# Mutations in a nanobody directed at ribosomal protein bS20

The surface covered by this nanobody lay on two helical stretches of small ribosomal subunit protein bS20 from Bacillota, and mixed charged side chains with small or nonpolar ones. All structures and mutational effects described here were computed, not measured.

Target sequence: MPNIKSAEKRMKTSAIQRLRNRSRRSALKTAVKKLEKAMGTGVDKAEELLAVTMKELDQAAAAGVIHKNTAARKKSRLMKKINALKQAAAE

Starting nanobody sequence: EVQLVESGGGLVQAGGSLRLSCAASGSSFSPYQMGWYRQAPGKQRVVVASIFSNGFINYSNSVKGRFTISRDNAKNTVYLQMNSLKPEDTAVYYCWLLTEDGRAYWGQGTQVTVSS

This is the structural model for those sequences.
């Protein structure tokens, strides 16, 4: 049977984990918004921000905030979108 | 397969206005970004304005305050209202669609000519 001290430790640990996961979701949302703004105005900036967004996706998958397969699919789709924009800009 | 059909181009005097339309039609697709690029004679195609599926809008600095992009939620149609036109706005304007799975489509282009 867990004692009162063990239950309190589990509650604190769970609360800290929820805050970290919320922060990771927020960071990912912010990175995507910045990337989308750059995709609409300048390909060079979009390429810089792609690396940041890829890192945020990997970190979210590592923390279990999203599945690894979801992160891989989002990364692949973002790369395809950026490549399409690069081709459009070079034309 | 997606087809993009532009309309609304033409000849207009400096200071005038034009409204471009672009209708997307075809098989099942999930739009991610729609918008407008333009290509002036002898130059590269450059972005003018875009609208994302979440409603986020971007403009190039050269058109901000003069051009307005909008979208018809029901019809997969995007519009570009072009006000206070200048001779440097003369170009072929291309509609653009980027799908959620990363496929890109271009329209055939519509000529906009702004005389001084």
């Amino acid at each position: 049977m867990p004692n009162i001290k063990s239950a309190e430790k589990r509650m604190k640990t769970s609360a800290i984990q929820r805050l970290r996961n919320r922060s990771r979701r927020s960071a990912l949302k912010t990175a995507v918004k910045k990337l989308e703004k750059a995709m609409g105005t300048g390909v060079d900036k979009a390429e810089e921000l792609l690396a940041v967004t890829m890192k945020e996706l990997d970190q979210a998958a590592a923390a279990g905030v999203i599945h690894k397969n979801t992160a891989a699919r989002k990364k692949s789709r973002l790369m395809k979108k950026i490549n399409a924009l690069k081709q459009a800009a070079a034309e | 397969e997606v087809q993009l059909v532009e309309s609304g181009g033409g000849l207009v005097q400096a200071g005038g206005s034009l409204r471009l339309s672009c209708a997307a039609s075809g098989s099942s697709f999930s739009p991610y970004q729609m918008g407008w690029y333009r290509q002036a004679p002898g130059k590269q195609r450059v972005v003018v304005a875009s609208i994302f599926s979440n409603g986020f809008i971007n403009y190039s600095n050269s058109v901000k305050g003069r051009f307005t992009i909008s979208r018809d939620n029901a019809k997969n149609t995007v519009y570009l209202q072009m006000n206070s036109l200048k001779p440097e706005d003369t170009a072929v304007y291309y509609c653009w669609l980027l799908t959620e799975d990363g496929r890109a489509y271009w329209g055939q282009g519509t000529q906009v000519t702004v005389s001084s």

Residues are numbered sequentially along each chain, not by an antibody convention. In the starting model, the binder's CDR1 and CDR2 loops met the target between Glu36 and Thr41, while CDR1 and CDR3 reached target Lys81. CDR3 and framework residues also covered target Leu85, Ala88 and Glu91. Each variant was compared with the parent sequence, meaning the best design up to that point.

## 1. Positions 32 and 59

Arginine in place of binder Tyr32, together with tryptophan in place of Tyr59, was predicted to destabilize the complex. In CDR1, Tyr32 had hydrogen-bonded to target Glu36 and rested against Glu36, Met39 and Lys81, whereas Tyr59 in CDR2 only grazed target Thr41. The variant could not be placed reliably. Losing Tyr32 seemed the likelier cause, but the mutations were not separated.

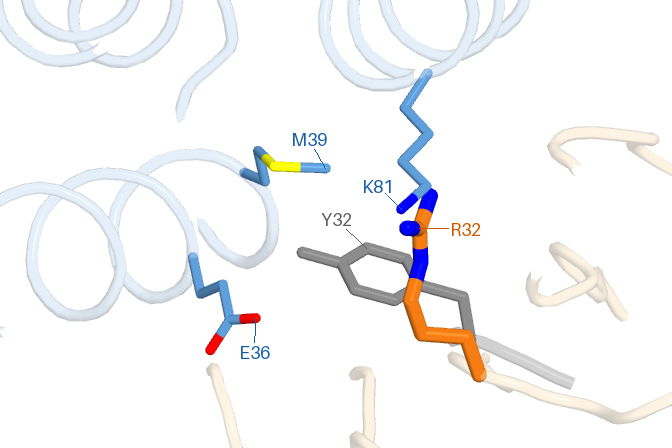
Arginine in place of Tyr32, laid onto the parent's pose near Glu36, Met39 and Lys81, with the old side chain gray, the new one orange and target residues blue. Throughout, dashed lines are the polar contacts of just the one model drawn; the discussion ignores those that don't recur across predictions.

## 2. Position 100

Lysine in place of binder Glu100 gave a poorer predicted binder. This CDR3 glutamate had formed a salt bridge and a backbone hydrogen bond with target Lys81. Reversing its charge presumably exchanged attraction for repulsion, although the new pose was too uncertain to show this.

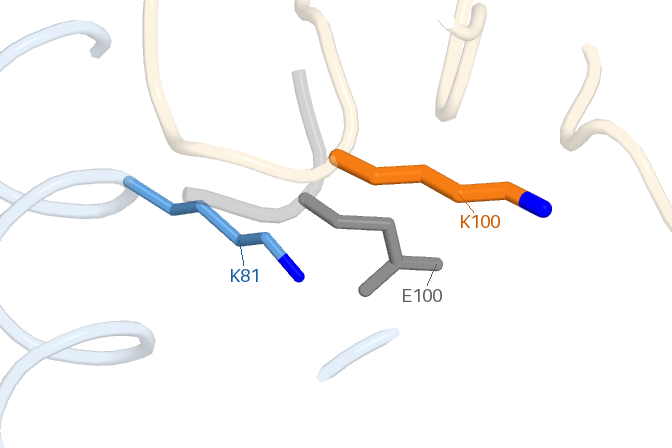
Lysine in place of Glu100, with target Lys81.

## 3. Positions 33 and 98

Phenylalanine in place of binder Gln33 and tyrosine in place of Leu98 were jointly predicted to impair binding. Gln33 in CDR1 had skimmed target Met39, Gly40 and Leu85, and Leu98 in CDR3 had leaned on target Lys81. No dependable pose emerged, and either aromatic ring may have crowded the interface.

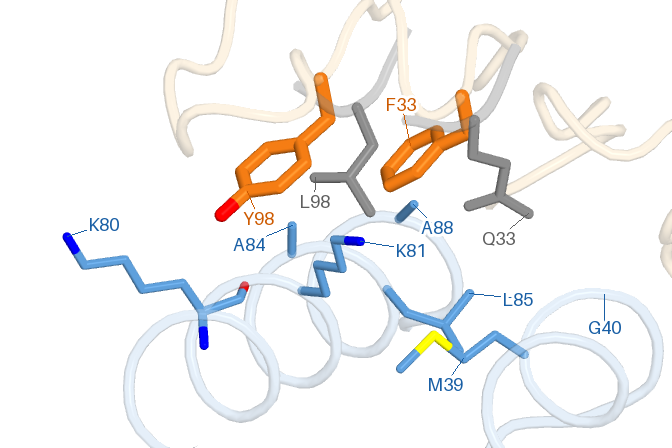
Phenylalanine in place of Gln33 and tyrosine in place of Leu98, near target Met39, Gly40, Lys81 and Leu85.

## 4. Position 96

With serine in place of binder Trp96, the complex was predicted to be less stable. The CDR3 tryptophan had covered target Leu85, a hydrophobic contact that a small polar side chain would be unlikely to replace. The variant's position on the target was unresolved.

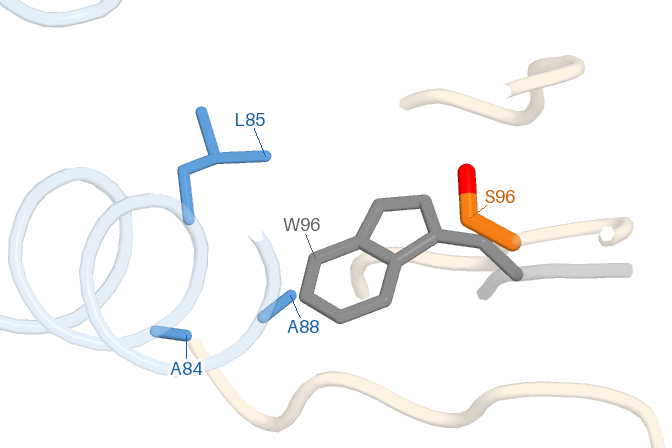
Serine in place of Trp96, with target Ala84, Leu85 and Ala88.

## 5. Positions 32 and 58

Combining arginine in place of binder Tyr32 with glycine in place of Asn58 was predicted to impair binding. Asn58 in CDR2 had hydrogen-bonded to the backbone of target Glu36 and Lys37 and lain against Lys37, Gly40 and Thr41. The pose became uncertain, as in variant 1, which cast suspicion on the shared arginine without isolating it.

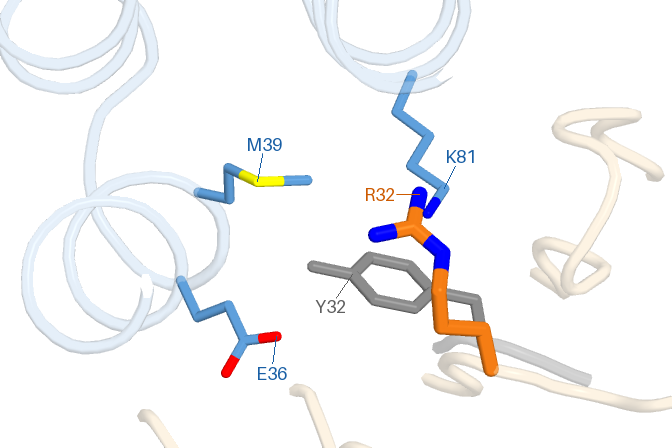
Arginine in place of Tyr32, laid onto the parent's pose beside target Glu36, Met39 and Lys81.

## 6. Position 32

Leucine in place of binder Tyr32 made a poorer predicted binder, with no well-defined pose. Leucine is hydrophobic enough to suit target Met39, but it lacks both the flat ring and the hydroxyl with which tyrosine can hydrogen-bond to target Glu36.

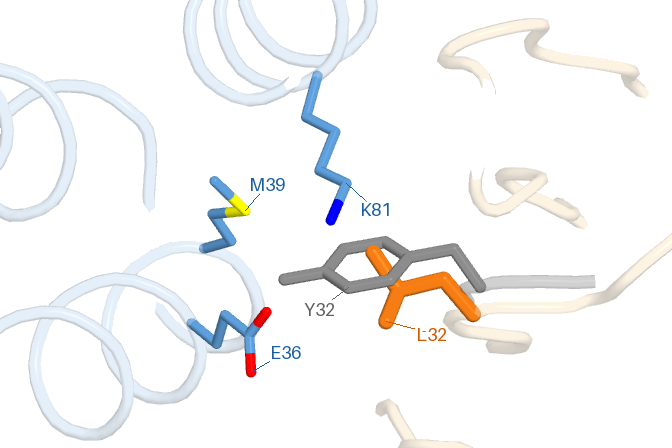
Leucine in place of Tyr32, with target Glu36, Met39 and Lys81.

## 7. Position 32

Isoleucine in place of binder Tyr32 was predicted to destabilize the complex, and the pose was again unreliable. This shorter, branched side chain probably could not span target Glu36, Met39 and Lys81 as tyrosine had, and it offered no polar group.

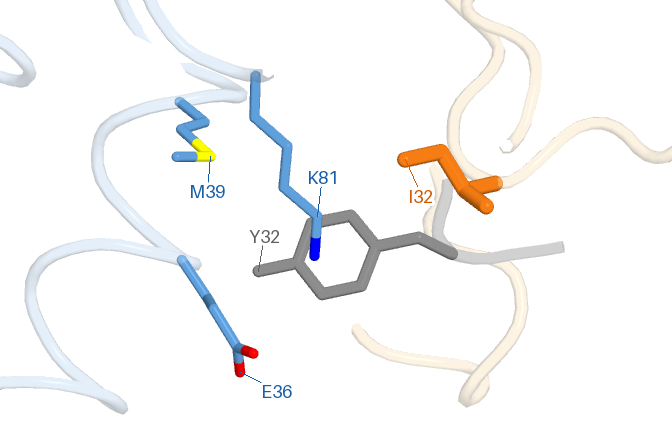
Isoleucine in place of Tyr32, with target Glu36, Met39 and Lys81.

## 8. Position 58

Alanine in place of binder Asn58 was predicted to improve binding. The hydrogen bonds to the backbone of target Glu36 and Lys37 disappeared, leaving only contact with target Gly40. The contacts did not explain the gain, though a methyl group may fit more easily than an amide against this helix end. The variant became the parent sequence.

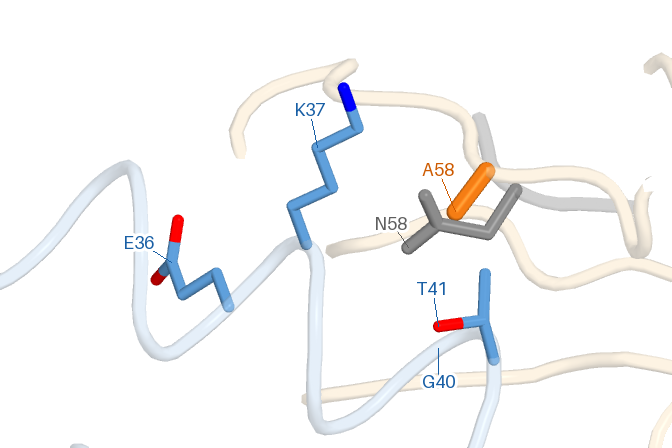
Alanine in place of Asn58, with target Glu36, Lys37, Gly40 and Thr41.

## 9. Position 32

Methionine in place of binder Tyr32 yielded a much poorer predicted binder, for which no trustworthy pose was found. The parent's tyrosine still hydrogen-bonded to target Glu36 and contacted Met39 and Lys81. Taken with the other substitutions here, this suggested that neither length nor hydrophobicity could replace a rigid ring with a polar tip.

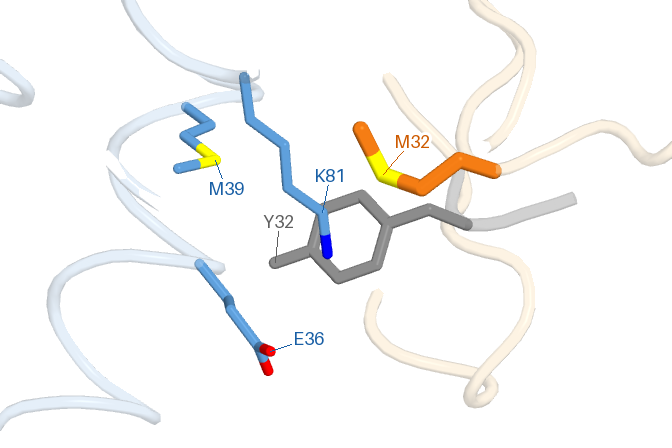
Methionine in place of Tyr32, with target Glu36, Met39 and Lys81.

## 10. Position 56

Valine in place of binder Phe56 was predicted to stabilize the complex. This CDR2 position kept its contacts with target Glu36 and Lys37, and neighboring binder Ile57 gained a backbone hydrogen bond to Lys37. The smaller side chain may have let the loop settle closer to the helix. The mutation was carried forward alongside Ala58.

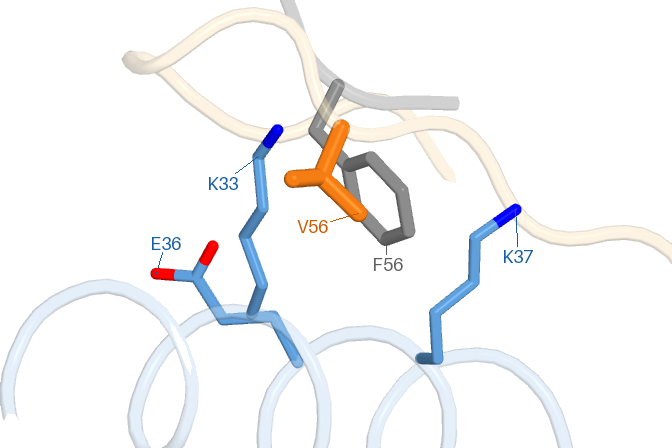
Valine in place of Phe56, with target Lys33, Glu36 and Lys37.

## 11. Position 98

On its own, tyrosine in place of binder Leu98 was predicted to impair binding severely. Leucine had rested on target Lys81, whose side chain is largely hydrocarbon, whereas the variant had no credible pose. The longer, rigid tyrosine probably did not fit, and may also have contributed to the outcome of variant 3.

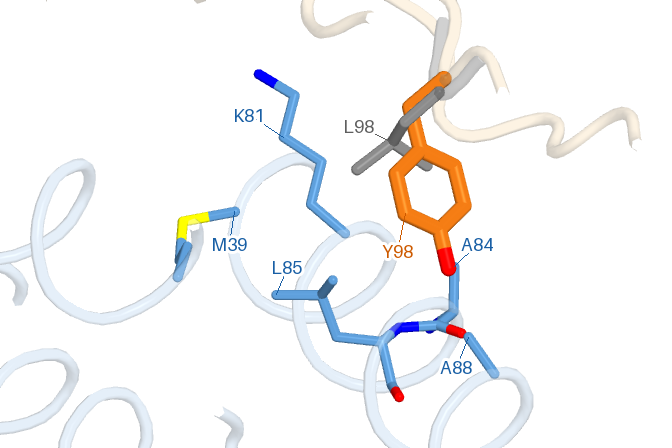
Tyrosine in place of Leu98, laid onto the parent's pose near target Met39, Lys81, Ala84 and Leu85.

## 12. Positions 33 and 54

Arginine in place of binder Gln33, paired with aspartate in place of Asn54, was predicted to destabilize the complex greatly. Gln33 had sat at the edge of target Met39 and Gly40, and Asn54 in CDR2 had hydrogen-bonded to target Glu36. Aspartate could repel that glutamate, and arginine could bury an unpaired charge. Without a reliable pose or separate tests, neither could be singled out.

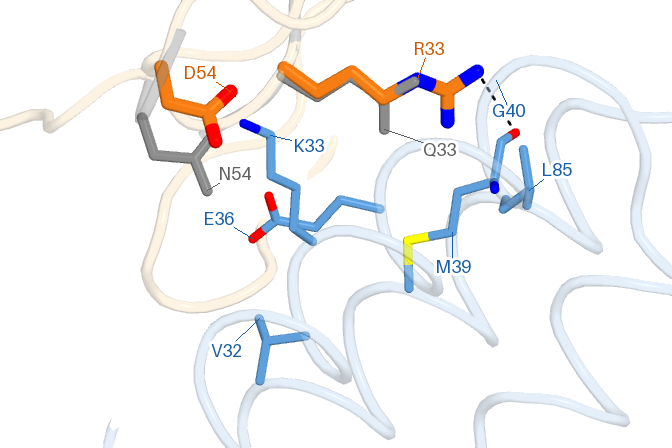
Arginine in place of Gln33 and aspartate in place of Asn54, near target Glu36, Met39 and Gly40.

## 13. Position 104

Lysine in place of binder Ala104 produced a better predicted binder. The CDR3 alanine had only brushed target Ala84. Lysine extended along Ala84 and Gln87 and formed a salt bridge with target Glu91, so both its length and its charge plausibly helped. It joined Val56 and Ala58 in the parent sequence.

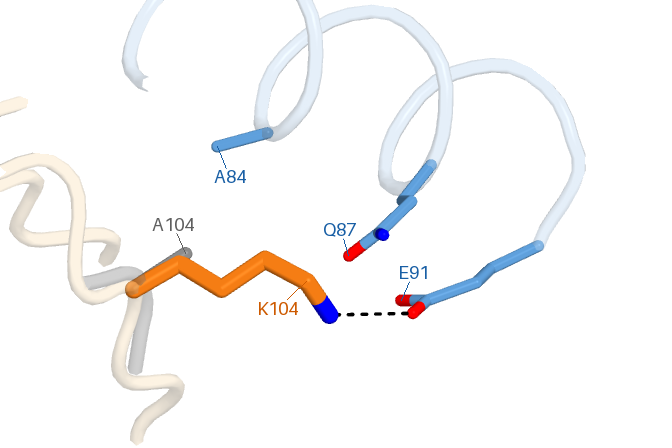
Lysine in place of Ala104, with target Ala84, Gln87 and Glu91.

## 14. Position 50

With arginine in place of binder Ser50, predicted binding was far poorer. The CDR2 serine had made slight contact with target Gly40, and the variant could not be positioned with confidence. A light contact need not mean spare room, and this site was probably too confined for a long, charged side chain.

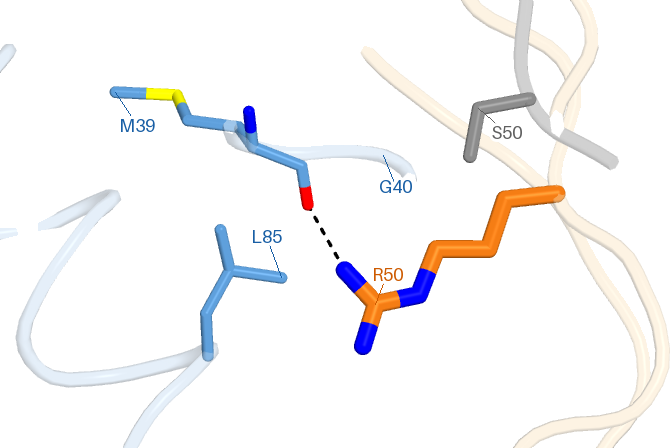
Arginine in place of Ser50, with target Met39, Gly40 and Leu85.

## 15. Positions 54 and 102

Serine in place of binder Asn54 and alanine in place of Gly102 were together predicted to improve binding. Serine preserved the hydrogen bond to target Glu36. In CDR3, glycine had been marginally in contact with target Lys80, Lys81 and Ala84, whereas alanine sat firmly against the lysines. The added methyl group might have filled a gap or stiffened the loop, but credit could not be divided, and both mutations were retained.

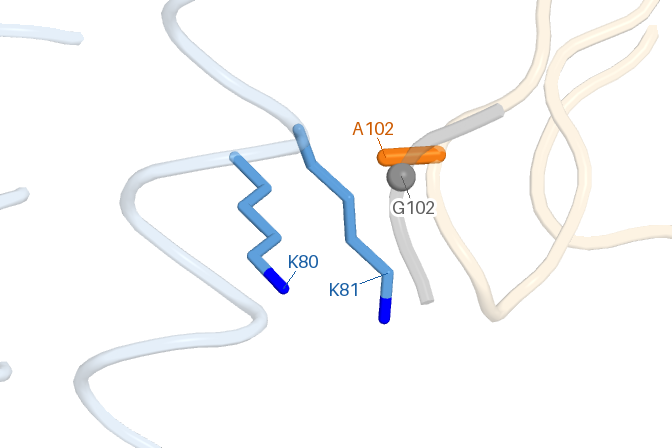
Alanine in place of Gly102, with target Lys80 and Lys81.

## 16. Positions 54 and 100

Glutamine in place of binder Ser54, with tryptophan in place of Glu100, gave a poorer predicted binder. Glutamine made no consistent target contact, forfeiting the hydrogen bond to Glu36. Tryptophan merely grazed target Lys81, where glutamate had formed a salt bridge. Either loss could have accounted for the decline.

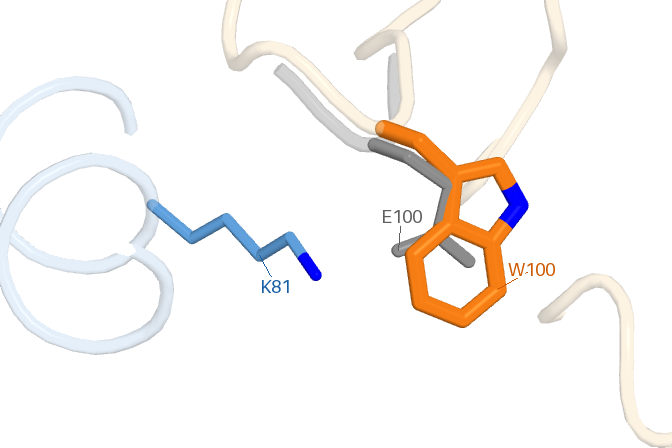
Tryptophan in place of Glu100, with target Lys81.

## 17. Position 57

Methionine in place of binder Ile57 left predicted binding essentially unchanged. This CDR2 residue hydrogen-bonded to target Lys37 through its backbone, which methionine did equally. Binder Ser50 gained closer contact and a hydrogen bond with the backbone of target Gly40, without evident benefit. The parent sequence kept isoleucine.

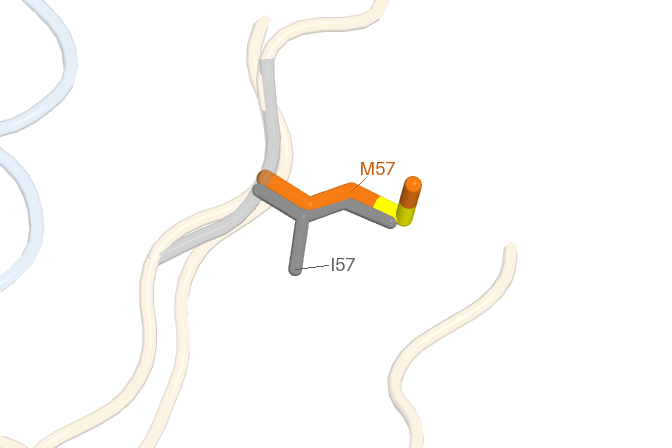
Methionine in place of Ile57, with no target residue near enough to be drawn.

## 18. Position 56

Proline in place of binder Val56 was predicted to destabilize the complex. Valine had nestled against target Lys33, Glu36 and Lys37, while proline kept only a faint contact with Glu36. Binder framework residue Val47 also lost contact with target Gly40, suggesting that proline's constrained backbone had shifted the fit.

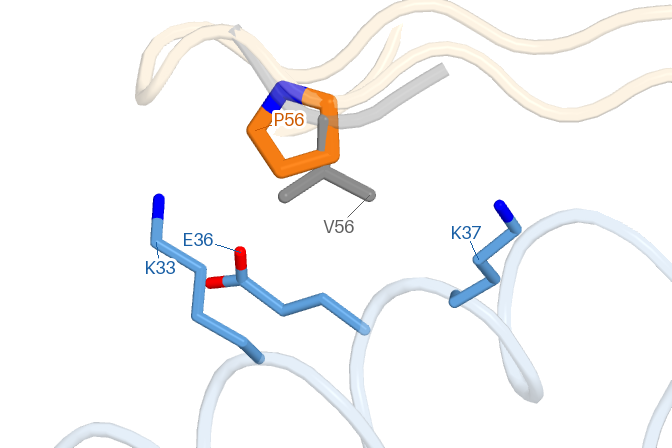
Proline in place of Val56, with target Lys33, Glu36 and Lys37.

## 19. Positions 32 and 52

Glutamate in place of binder Tyr32 and lysine in place of Phe52 together made a far poorer predicted binder, with no reliable pose. Both rings had lain against target Glu36 and Met39, with Phe52 in CDR2 also covering Gly40. Charged replacements would suit the methionine poorly, and glutamate could repel Glu36, but their separate effects were unknown.

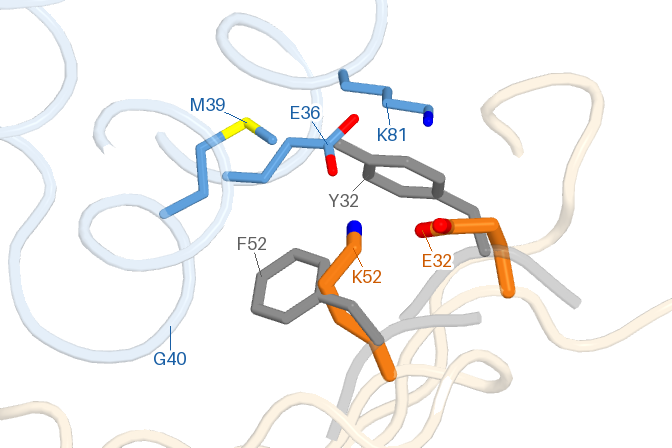
Glutamate in place of Tyr32 and lysine in place of Phe52, with target Glu36, Met39, Gly40 and Lys81.

## The final design and the target's preferences

The best design was variant 15, which carried Ser54, Val56, Ala58, Ala102 and Lys104. It was a far better predicted binder than the starting nanobody, and its interface was modelled with confidence.

Final nanobody sequence: EVQLVESGGGLVQAGGSLRLSCAASGSSFSPYQMGWYRQAPGKQRVVVASIFSSGVIAYSNSVKGRFTISRDNAKNTVYLQMNSLKPEDTAVYYCWLLTEDARKYWGQGTQVTVSS

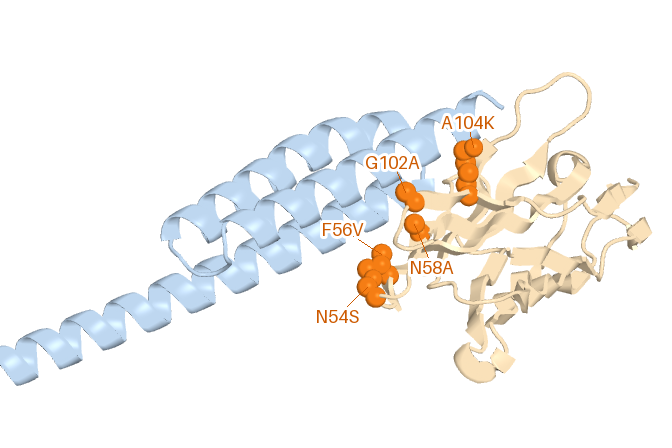
The final complex, with the target pale blue, the binder pale orange and side chains that differ from the start shown as orange spheres.

Around target Glu36 and Met39, the predictions favored keeping binder Tyr32, which combined a hydrogen bond with a ring that also reached target Lys81. Binder Phe52 covered the same patch, though it was never mutated alone. Along target Lys33 to Gly40, compact CDR2 side chains were preferred: valine at 56, alanine at 58 and, less certainly, a short neutral hydrogen-bond donor at 54.

On the other helix, the predictions favored binder Trp96 over target Leu85 and Ala88, Leu98 against Lys81, and possibly alanine at 102 beside Lys80 and Lys81. They also favored complementary charges, with binder Glu100 facing target Lys81 and binder Lys104 reaching target Glu91.

The changes to avoid, according to the predictions, were replacing Tyr32, shrinking Trp96 to serine, reversing the charge at 100, placing proline at 56, and introducing bulky side chains at 50 or 98.